# Swaps in a helical minibinder against a Nitrosomonas DUF3293 protein

The target, a DUF3293 domain-containing protein from Nitrosomonas, or possibly one domain of it: MTSKLPEILVAQYRLADYRVGSGTDAFIMHIDRYSAPMNKLMTAKQVSNAAIITAYNPLGRRQSAQNNREAHVTLQGALDRRAVCLIESTNLDPAGTWPDETGFCVLGVRFETVCALGLRFRQNAIVWIHNDAVPRLHLLR

The starting design, a 68-residue minibinder: SEFRRLVAQLTPSDIQKVEDALDKAVLRLAAVEQEHEEGPSGETEKLMELLRREIAALEEIIETKAEQ

The predicted pose of the binder on its target:
């Protein structure tokens, strides 16, 4: 499948830090790298899959903080009805050139459901974590 | 309005069915859009229009219920 997204944007997604949680229990994941803490979390919650999804900045275009917060709350509501466990997450730019994007780490939700939600919220990509605890970038466009 | 009154009567099970239908329509639209890019046709264009209308209607139900 050939994505229509600019290669530099996809590279930014692949290089991002995907932080799960907050405080001292937080951990950071990277695309295509095994995550021991994610493996432990999925085992503790007895699920075989997880995802990272955000409602921030649809189509990769910055929007107001208020619009991002409203979209975040709306996405939370949709996920709360479907997920085994929902943990707040943050996508971080290691170069520091764009602001953090708040989202969710979702445990025990079907791949198709996460893809549909990503498309509803006009997102370019989601992160999918299979039972091997390796996060993989999934492009929606 | 009558629409808002009907939405207020929806149960959590009804809302789950609406959400399931919305997910399916969104995924179907994405697939038809890909098909259309590979071979534009009037049939895929009409189907995309129909799915977009369905998605908008389902989203309105969910948004209206959330306000209540």
């Amino acid at each position: 499948m050939t994505s229509k997204l600019p290669e530099i944007l996809v590279a930014q997604y692949r290089l991002a830090d995907y932080r799960v949680g907050s405080g001292t229990d937080a951990f950071i994941m990277h695309i295509d790298r095994y995550s021991a803490p994610m493996n432990k979390l999925m085992t503790a919650k007895q699920v075989s899959n997880a995802a990272i999804i955000t409602a921030y900045n649809p189509l990769g275009r910055r929007q107001s903080a208020q619009n991002n917060r409203e979209a975040h709350v709306t996405l939370q509501g949709a996920l709360d009805r479907r997920a085994v466990c929902l943990i707040e997450s943050t996508n971080l730019d290691p170069a520091g050139t764009w602001p953090d994007e708040t989202g969710f780490c979702v445990l025990g939700v079907r791949f198709e459901t996460v893809c549909a939600l990503g498309l509803r919220f006009r997102q370019n990509a989601i992160v999918w974590i299979h039972n091997d605890a390796v996060p993989r970038l999934h492009l929606l466009r | 309005s009558e629409f808002r009154r009907l939405v207020a009567q929806l149960t959590p099970s009804d809302i789950q069915k609406v959400e399931d239908a919305l997910d399916k329509a969104v995924l179907r639209l994405a697939a038809v859009e890909q098909e259309h890019e590979e071979g534009p046709s009037g049939e895929t264009e009409k189907l995309m229009e129909l799915l977009r209308r369905e998605i908008a209607a389902l989203e309105e139900i969910i948004e209206t219920k959330a306000e209540q």

The site is largely helical and positively charged. The target's Arg81, Arg82 and Arg120 flank a small nonpolar patch at Ala116 and Leu119, and Lys4 lies in a loop. The binder meets it mainly with its second helix: Glu19, Asp23 and Glu37 form salt bridges, while Leu22, Val26 and Leu27 supply packing.

Nothing here is measured: structures are computed, and each effect on binding reflects how a structure prediction model judges the interface. Swaps always refer to the binder. Each variant is built from and compared with the reference, the best design so far.

## Variant 1

With E19L, L22A, D23E and V26F, the design is expected to be a much weaker binder. The model cannot place it reliably, so its new contacts are unknown. Leucine cannot keep binder Glu19's salt bridge to target Arg81, alanine offers target Arg120 less surface, and phenylalanine may crowd the nonpolar patch. The starting design remains the reference.

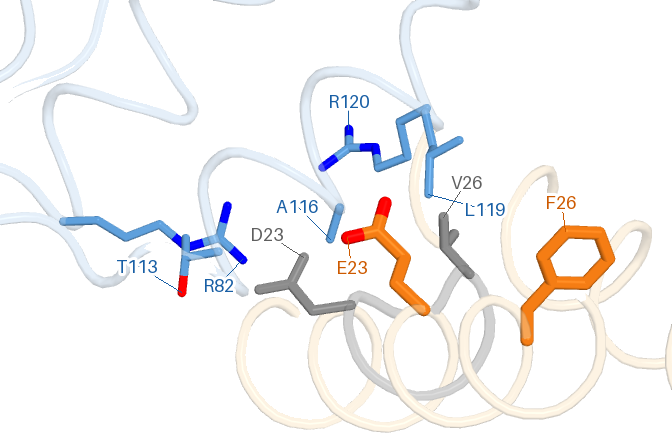
D23E and V26F laid onto the earlier pose near target Arg82, Ala116 and Leu119, with old side chains gray, new ones orange and target residues blue. Here and below, any dashes link polar atoms that lie close in one sampled model; the text follows the consensus of the predictions, so the two can differ.

## Variant 2

E19Q, V26N, L27Y and E59K make binding far less likely, by the model, and no dependable pose emerges. Binder Val26 and Leu27 cover target Ala116, where polar asparagine and bulky tyrosine are plausibly poor substitutes. The other swaps remove negative charge near target Arg81 and Arg120. None is kept.

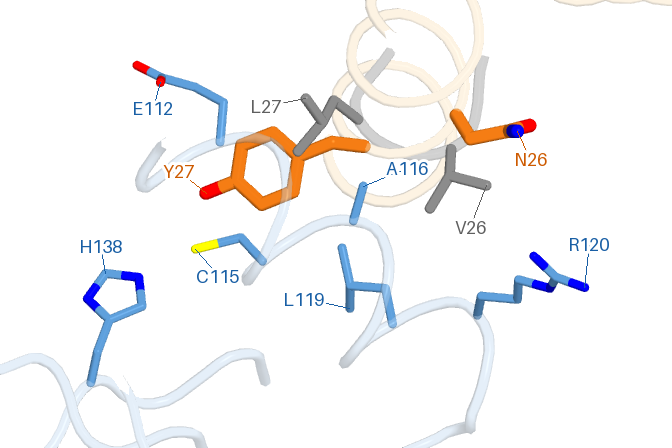
L27Y and V26N beside target Glu112, Cys115, Ala116 and Leu119.

## Variant 3

A much weaker binder is expected from E19Q, D23Q, V26L and E37Y. Its placement is uncertain, but the acids that pair with target Arg81, Arg82 and Lys4 are all gone. Glutamine can hydrogen-bond but has no charge, so lost electrostatic attraction is a reasonable explanation. The reference stands.

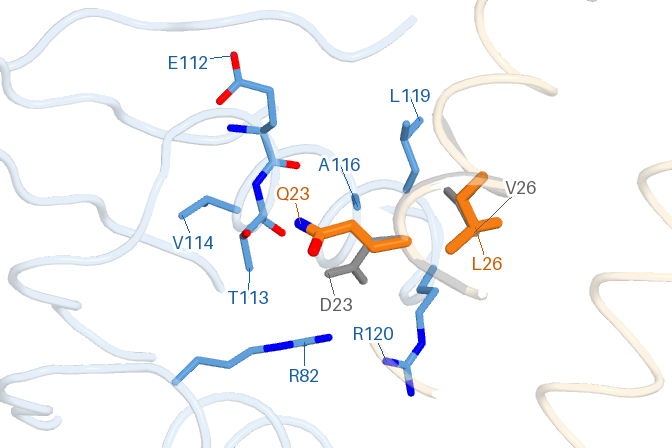
V26L and D23Q on the earlier pose, near target Arg82, Ala116 and Leu119.

## Variant 4

The variant carrying E19D, D20P, E37Q and E59A is far less likely to bind, by the model, and lacks a trustworthy pose. Binder Asp20 only grazes target Arg82, but proline there could distort the main contact helix. Glutamine at 37 also gives up the salt bridge to target Lys4. The set is dropped.

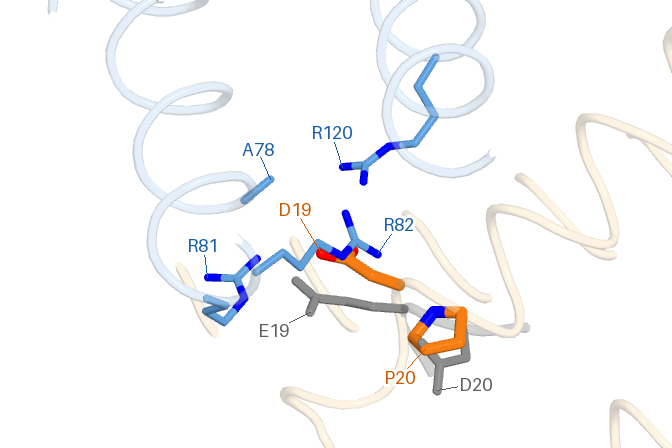
E19D and D20P on the earlier pose, facing target Arg81 and Arg82.

## Variant 5

D20E, D23N, E37K and I62L give what is expected to be a far weaker binder, with no settled position. Asparagine neutralizes the partner of target Arg82, and lysine at 37 would face target Lys4 with a like charge. These seem likelier causes than the conservative swaps at the margin. Nothing carries forward.

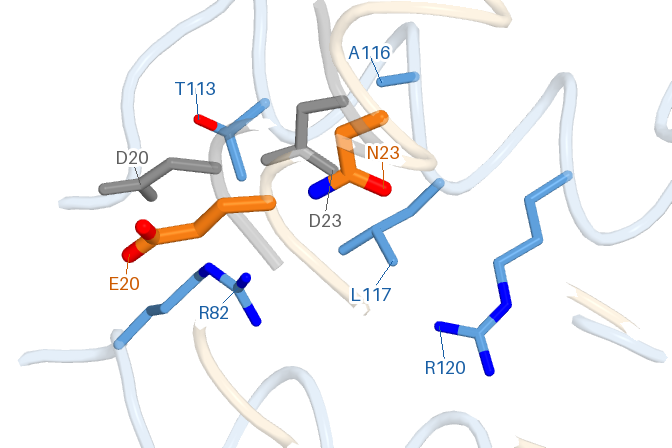
D23N and D20E with target Arg82, Thr113 and Ala116.

## Variant 6

With E2R, Q16G, D23E and K46A, binding becomes more likely, by the model. Binder Asp23 pairs with target Arg82 and rests on Ala116. Glutamate, one carbon longer, keeps both contacts, adds a salt bridge to target Arg110, and both hydrogen-bonds to and packs against Thr113. Binder Asp20 also gains a bridge to Arg82, while Leu27 loses touch with target Cys115.

The other swapped positions make no lasting contact in this variant. The longer reach at 23 is thus a plausible cause, though it is not isolated. This becomes the reference.

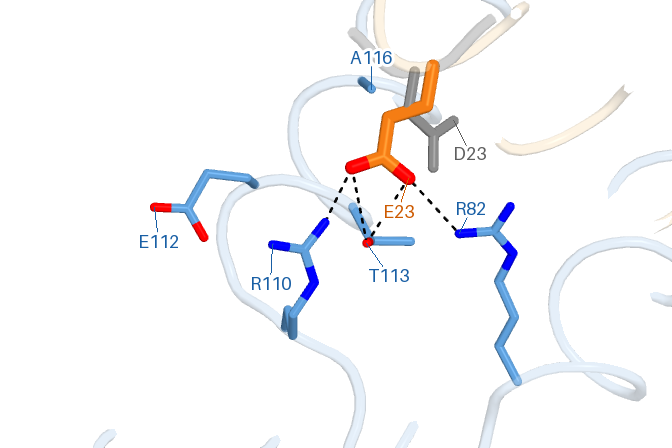
D23E among target Arg82, Arg110, Thr113 and Ala116.

## Variant 7

E19L, Q34T, E37F and E59D are expected to weaken binding greatly. In the reference, binder Glu19 and Glu59 pair with target Arg81 and Arg120, Gln34 lies against target Met1, and Glu37 against Lys4. The variant has no reliable pose, perhaps because two acids turn hydrophobic and another shortens. It is set aside.

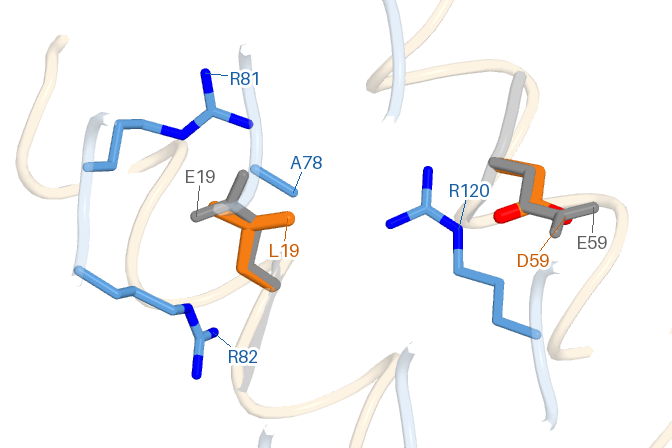
E19L and E59D on the earlier pose, near target Arg81 and Arg120.

## Variant 8

By the model, E23D, Q34L, E59Q and I62Q leave the design much less likely to bind. No convincing complex forms. Shortening residue 23 probably gives up target Arg110 and Thr113, just as glutamine at 59 forfeits the charge pairing with target Arg120. Variant 6 remains the reference.

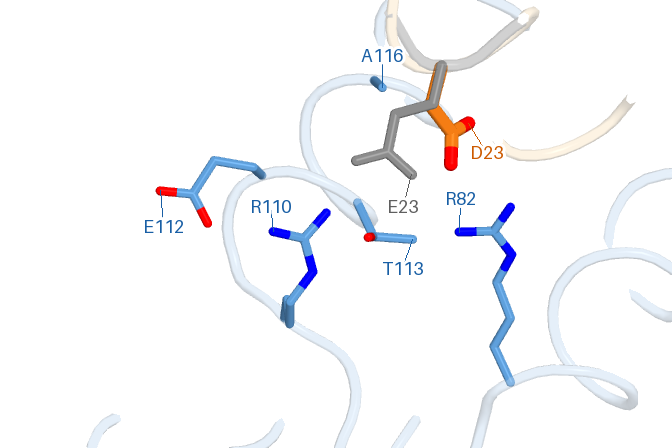
E23D on the earlier pose, near target Arg82, Arg110 and Thr113.

## Variant 9

P12K, K17A, E37D and I62V yield a design expected to be a stronger binder. Where binder Glu37 only packs against target Lys4 in the reference, the shorter aspartate also forms a salt bridge. Val62 brushes target Arg81 and Arg120, and positions 12 and 17 have no steady contact. The bridge may help, but the four swaps share the credit, and all enter the new reference.

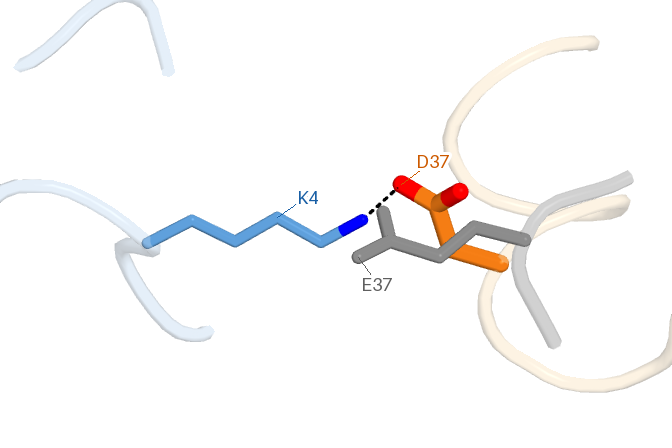
E37D beside target Lys4.

## Variant 10

Binding is far less likely, by the model, after E19Y, L22E, Q34F and D37E. The pose is unresolved. Tyrosine removes the charge facing target Arg81, and glutamate replaces the leucine lying along target Arg120. An arginine's stem is nonpolar, so an acid need not suit every position near it. The reference is unchanged.

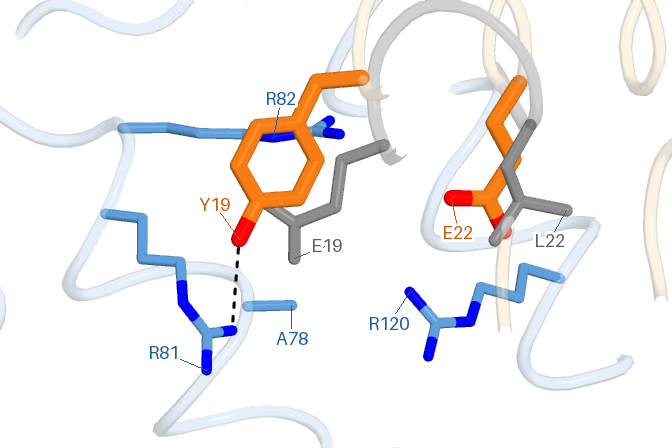
E19Y and L22E with target Arg81, Arg82 and Arg120.

## Variant 11

The combination E19I, Q34M, E59Q and V62F is expected to be a much weaker binder and cannot be placed with confidence. The acids that bridge to target Arg81 and Arg120 disappear together, and added hydrophobic bulk apparently does not make up for them. These swaps are discarded.

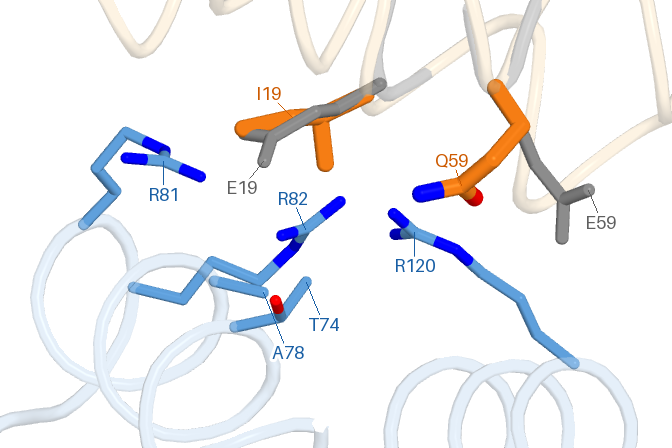
E19I and E59Q on the earlier pose, near target Arg81 and Arg120.

## Variant 12

I15E, A30Y, D37E and E59Q make the design much less likely to bind, by the model. Several contacts look favorable: binder Glu15 adds a bridge to target Arg81, Tyr30 packs on target Leu119, Glu37 still pairs with target Lys4, and Glu19 gains target Ala78 and Arg120. However, Gln59 loses its predecessor's bridge and packing with Arg120. That may matter, but the contacts do not explain so large a drop. Variant 9 stays the reference.

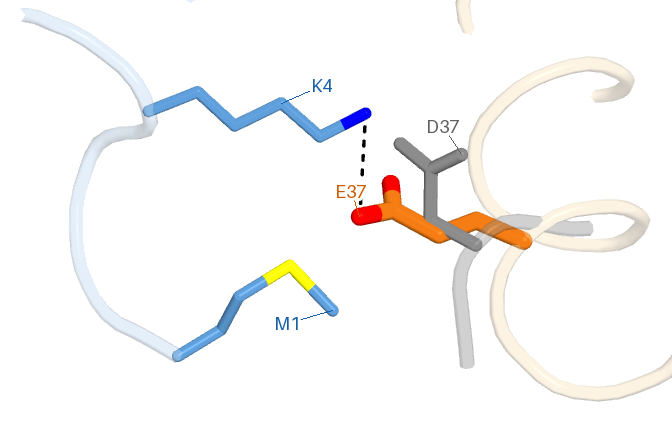
D37E near target Met1 and Lys4.

## Variant 13

A weaker binder is expected with E23D, V26T, Q34R and D37E. Binder Asp23 pairs with target Arg82 instead of Arg110 and loses Thr113, while Glu37 hardly reaches target Lys4. Arg34 keeps the contact with target Met1 but brings positive charge to a basic site. Thr26 still covers target Ala116 and Leu119 and adds Arg120, though its hydroxyl may suit that patch poorly. The variant is not kept.

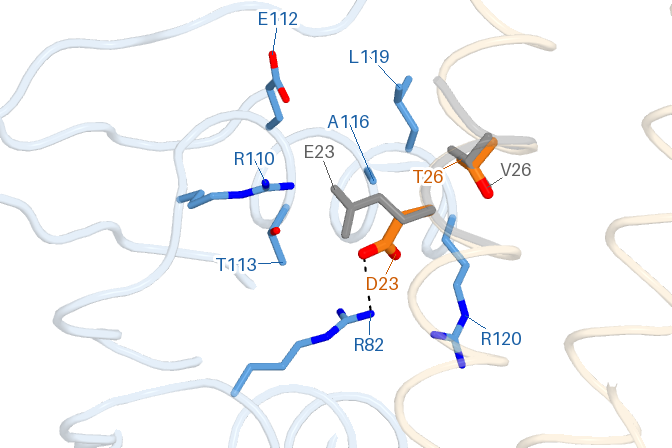
E23D and V26T near target Arg82, Arg110, Ala116 and Leu119.

## Variant 14

With E19R, D20P, E23I and V62I, the model finds binding far less likely and offers no dependable pose. Arginine at 19 would probably repel target Arg81, isoleucine cannot make Glu23's polar contacts with target Arg110 and Thr113, and proline may disturb the helix. The reference holds.

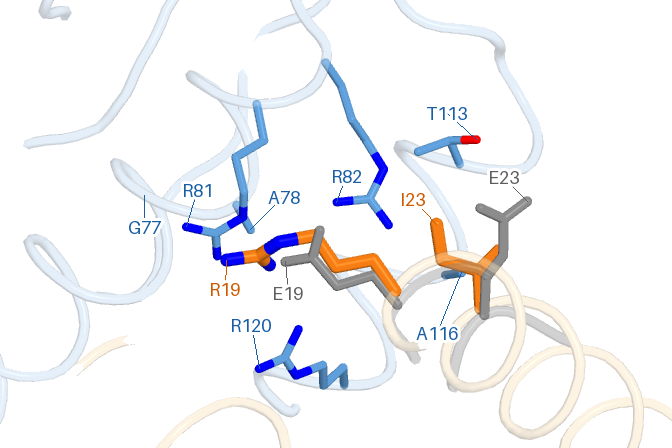
E23I and E19R on the earlier pose, near target Arg81, Arg82 and Thr113.

## Variant 15

E19D, E23D, D37E and G39N leave the design about as likely to bind, by the model. Binder Asp19 bridges to both target Arg81 and Arg82. Asp23 again trades Arg110 and Thr113 for Arg82, Glu37 packs on target Lys4 without a bridge, and loop residue Asn39 makes no steady contact. Binder Ala30 now packs on target Leu119.

Every acid stays an acid, which may explain the tolerance. Variant 13 shares E23D and D37E, so its decline may stem from V26T or Q34R, unless the other swaps here compensate. The reference is retained.

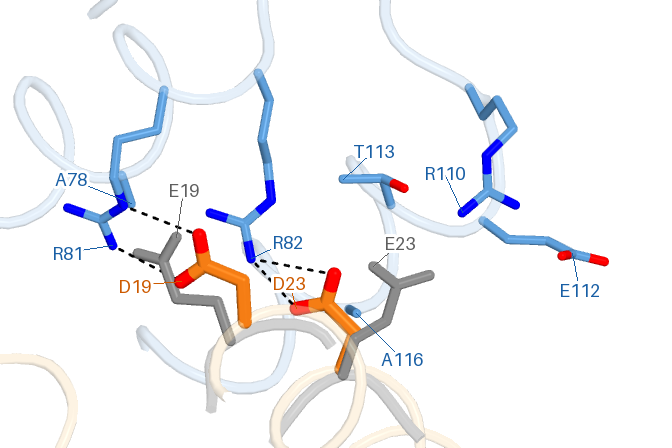
E23D and E19D among target Arg81, Arg82, Arg110 and Thr113.

## Variant 16

The design with R4D, A25K, A30S and L47E is expected to be a stronger binder. Binder Ser30 only skims target Leu119, as alanine does, and the other positions have no steady contact before or after. Direct contacts do not account for the gain; a more negative overall charge or an effect on the binder's fold might. All four swaps pass into the new reference.

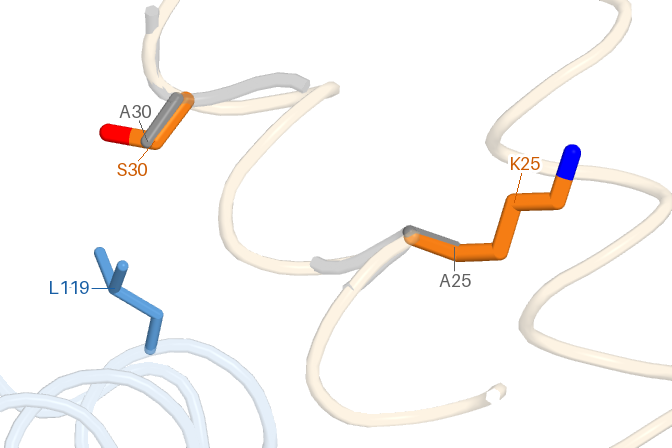
A30S and A25K with target Leu119.

## Variant 17

L27A, E59V, V62M and E63K make binding much less likely, by the model, leaving the pose uncertain. Alanine shrinks the side chain covering target Ala116, and valine cannot keep Glu59's bridge to target Arg120. Lysine at 63, near target Thr74, adds positive charge that may also hurt. None is adopted.

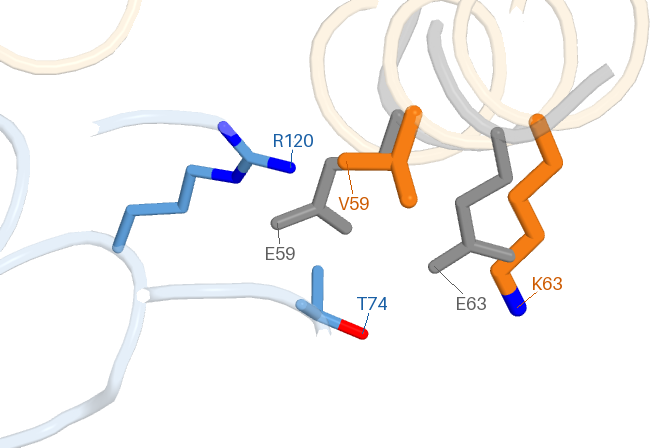
E63K and E59V on the earlier pose, near target Thr74 and Arg120.

## Variant 18

E19L, L22T, V26T and E63F are expected to give a far weaker binder, without a reliable placement. Binder Glu19 pairs with target Arg81 and hydrogen-bonds through backbone to Arg82; leucine cannot supply its charge. Both threonines also put hydroxyls where nonpolar side chains meet the target. The reference stays.

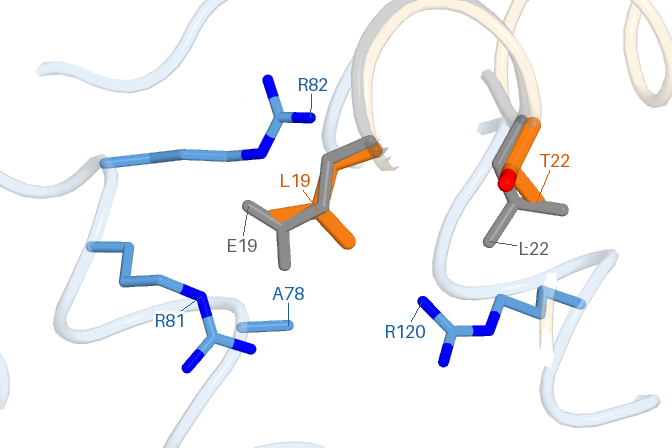
E19L and L22T on the earlier pose, facing target Arg81, Arg82 and Arg120.

## Variant 19

After E19L, L22A, S30A and A66L, the design is far less likely to bind, by the model, and has no credible pose. Positions 30 and 66 lie at the fringe, by target Leu119 and Arg81. As in variant 1, suspicion falls on the lost charge at 19 and the reduced packing of 22 against target Arg120. The swaps are dropped.

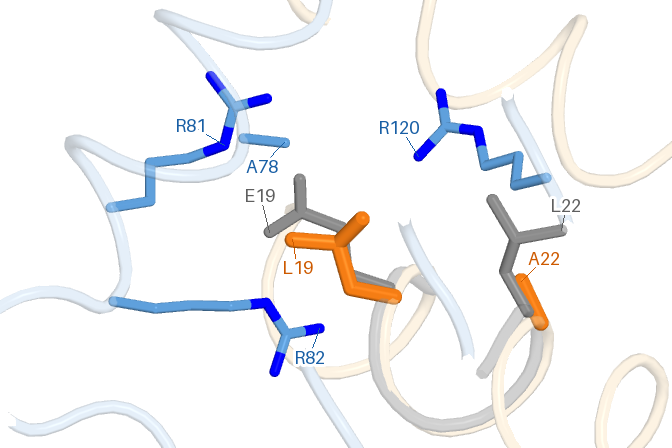
E19L and L22A on the earlier pose, near target Arg81, Arg82 and Arg120.

## The final design

The best design overall is variant 16: SRFDRLVAQLTKSDIGAVEDALEKKVLRLSAVEQEHDEGPSGETEAEMELLRREIAALEEIVETKAEQ

It combines the swaps of variants 6, 9 and 16. It is expected to be a much stronger binder than the start, and the model is confident of its interface.

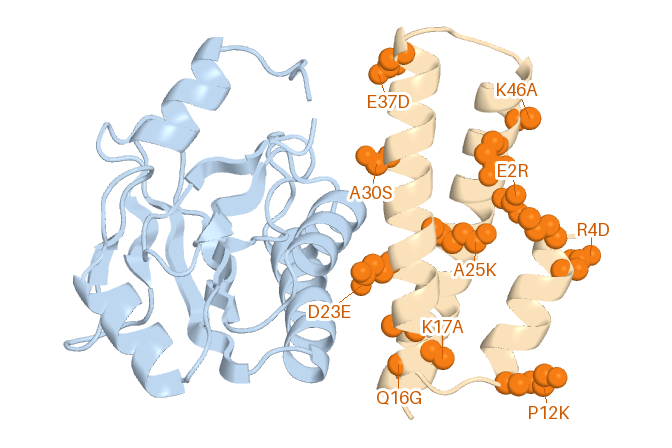
The final complex, with the target pale blue, the binder pale orange and side chains that differ from the start as orange spheres.

## What this target wants

The predictions favor a helix that presents acids to the target's basic residues. Binder position 19 wants an acid facing target Arg81: every variant without one fares far worse, while aspartate can be tolerated. Glu23 reaches target Arg110 and Thr113, Asp37 pairs with target Lys4, and Glu59 in the third helix pairs with target Arg120. Swaps between aspartate and glutamate at 23 and 37 can be absorbed, whereas every variant that changes Glu59 falls sharply.

Between the charges, the predictions favor aliphatic side chains of moderate size: binder Ile15 against target Arg81, Leu22 along Arg120, Val26 over Ala116 and Leu119, and Leu27 on Ala116.

They argue against neutralizing or reversing the interface acids, putting proline in the contact helix, and making the packing residues polar, much smaller or much bulkier. Because swaps always come in groups, these preferences are inferred from patterns across variants, and actual binding remains untested.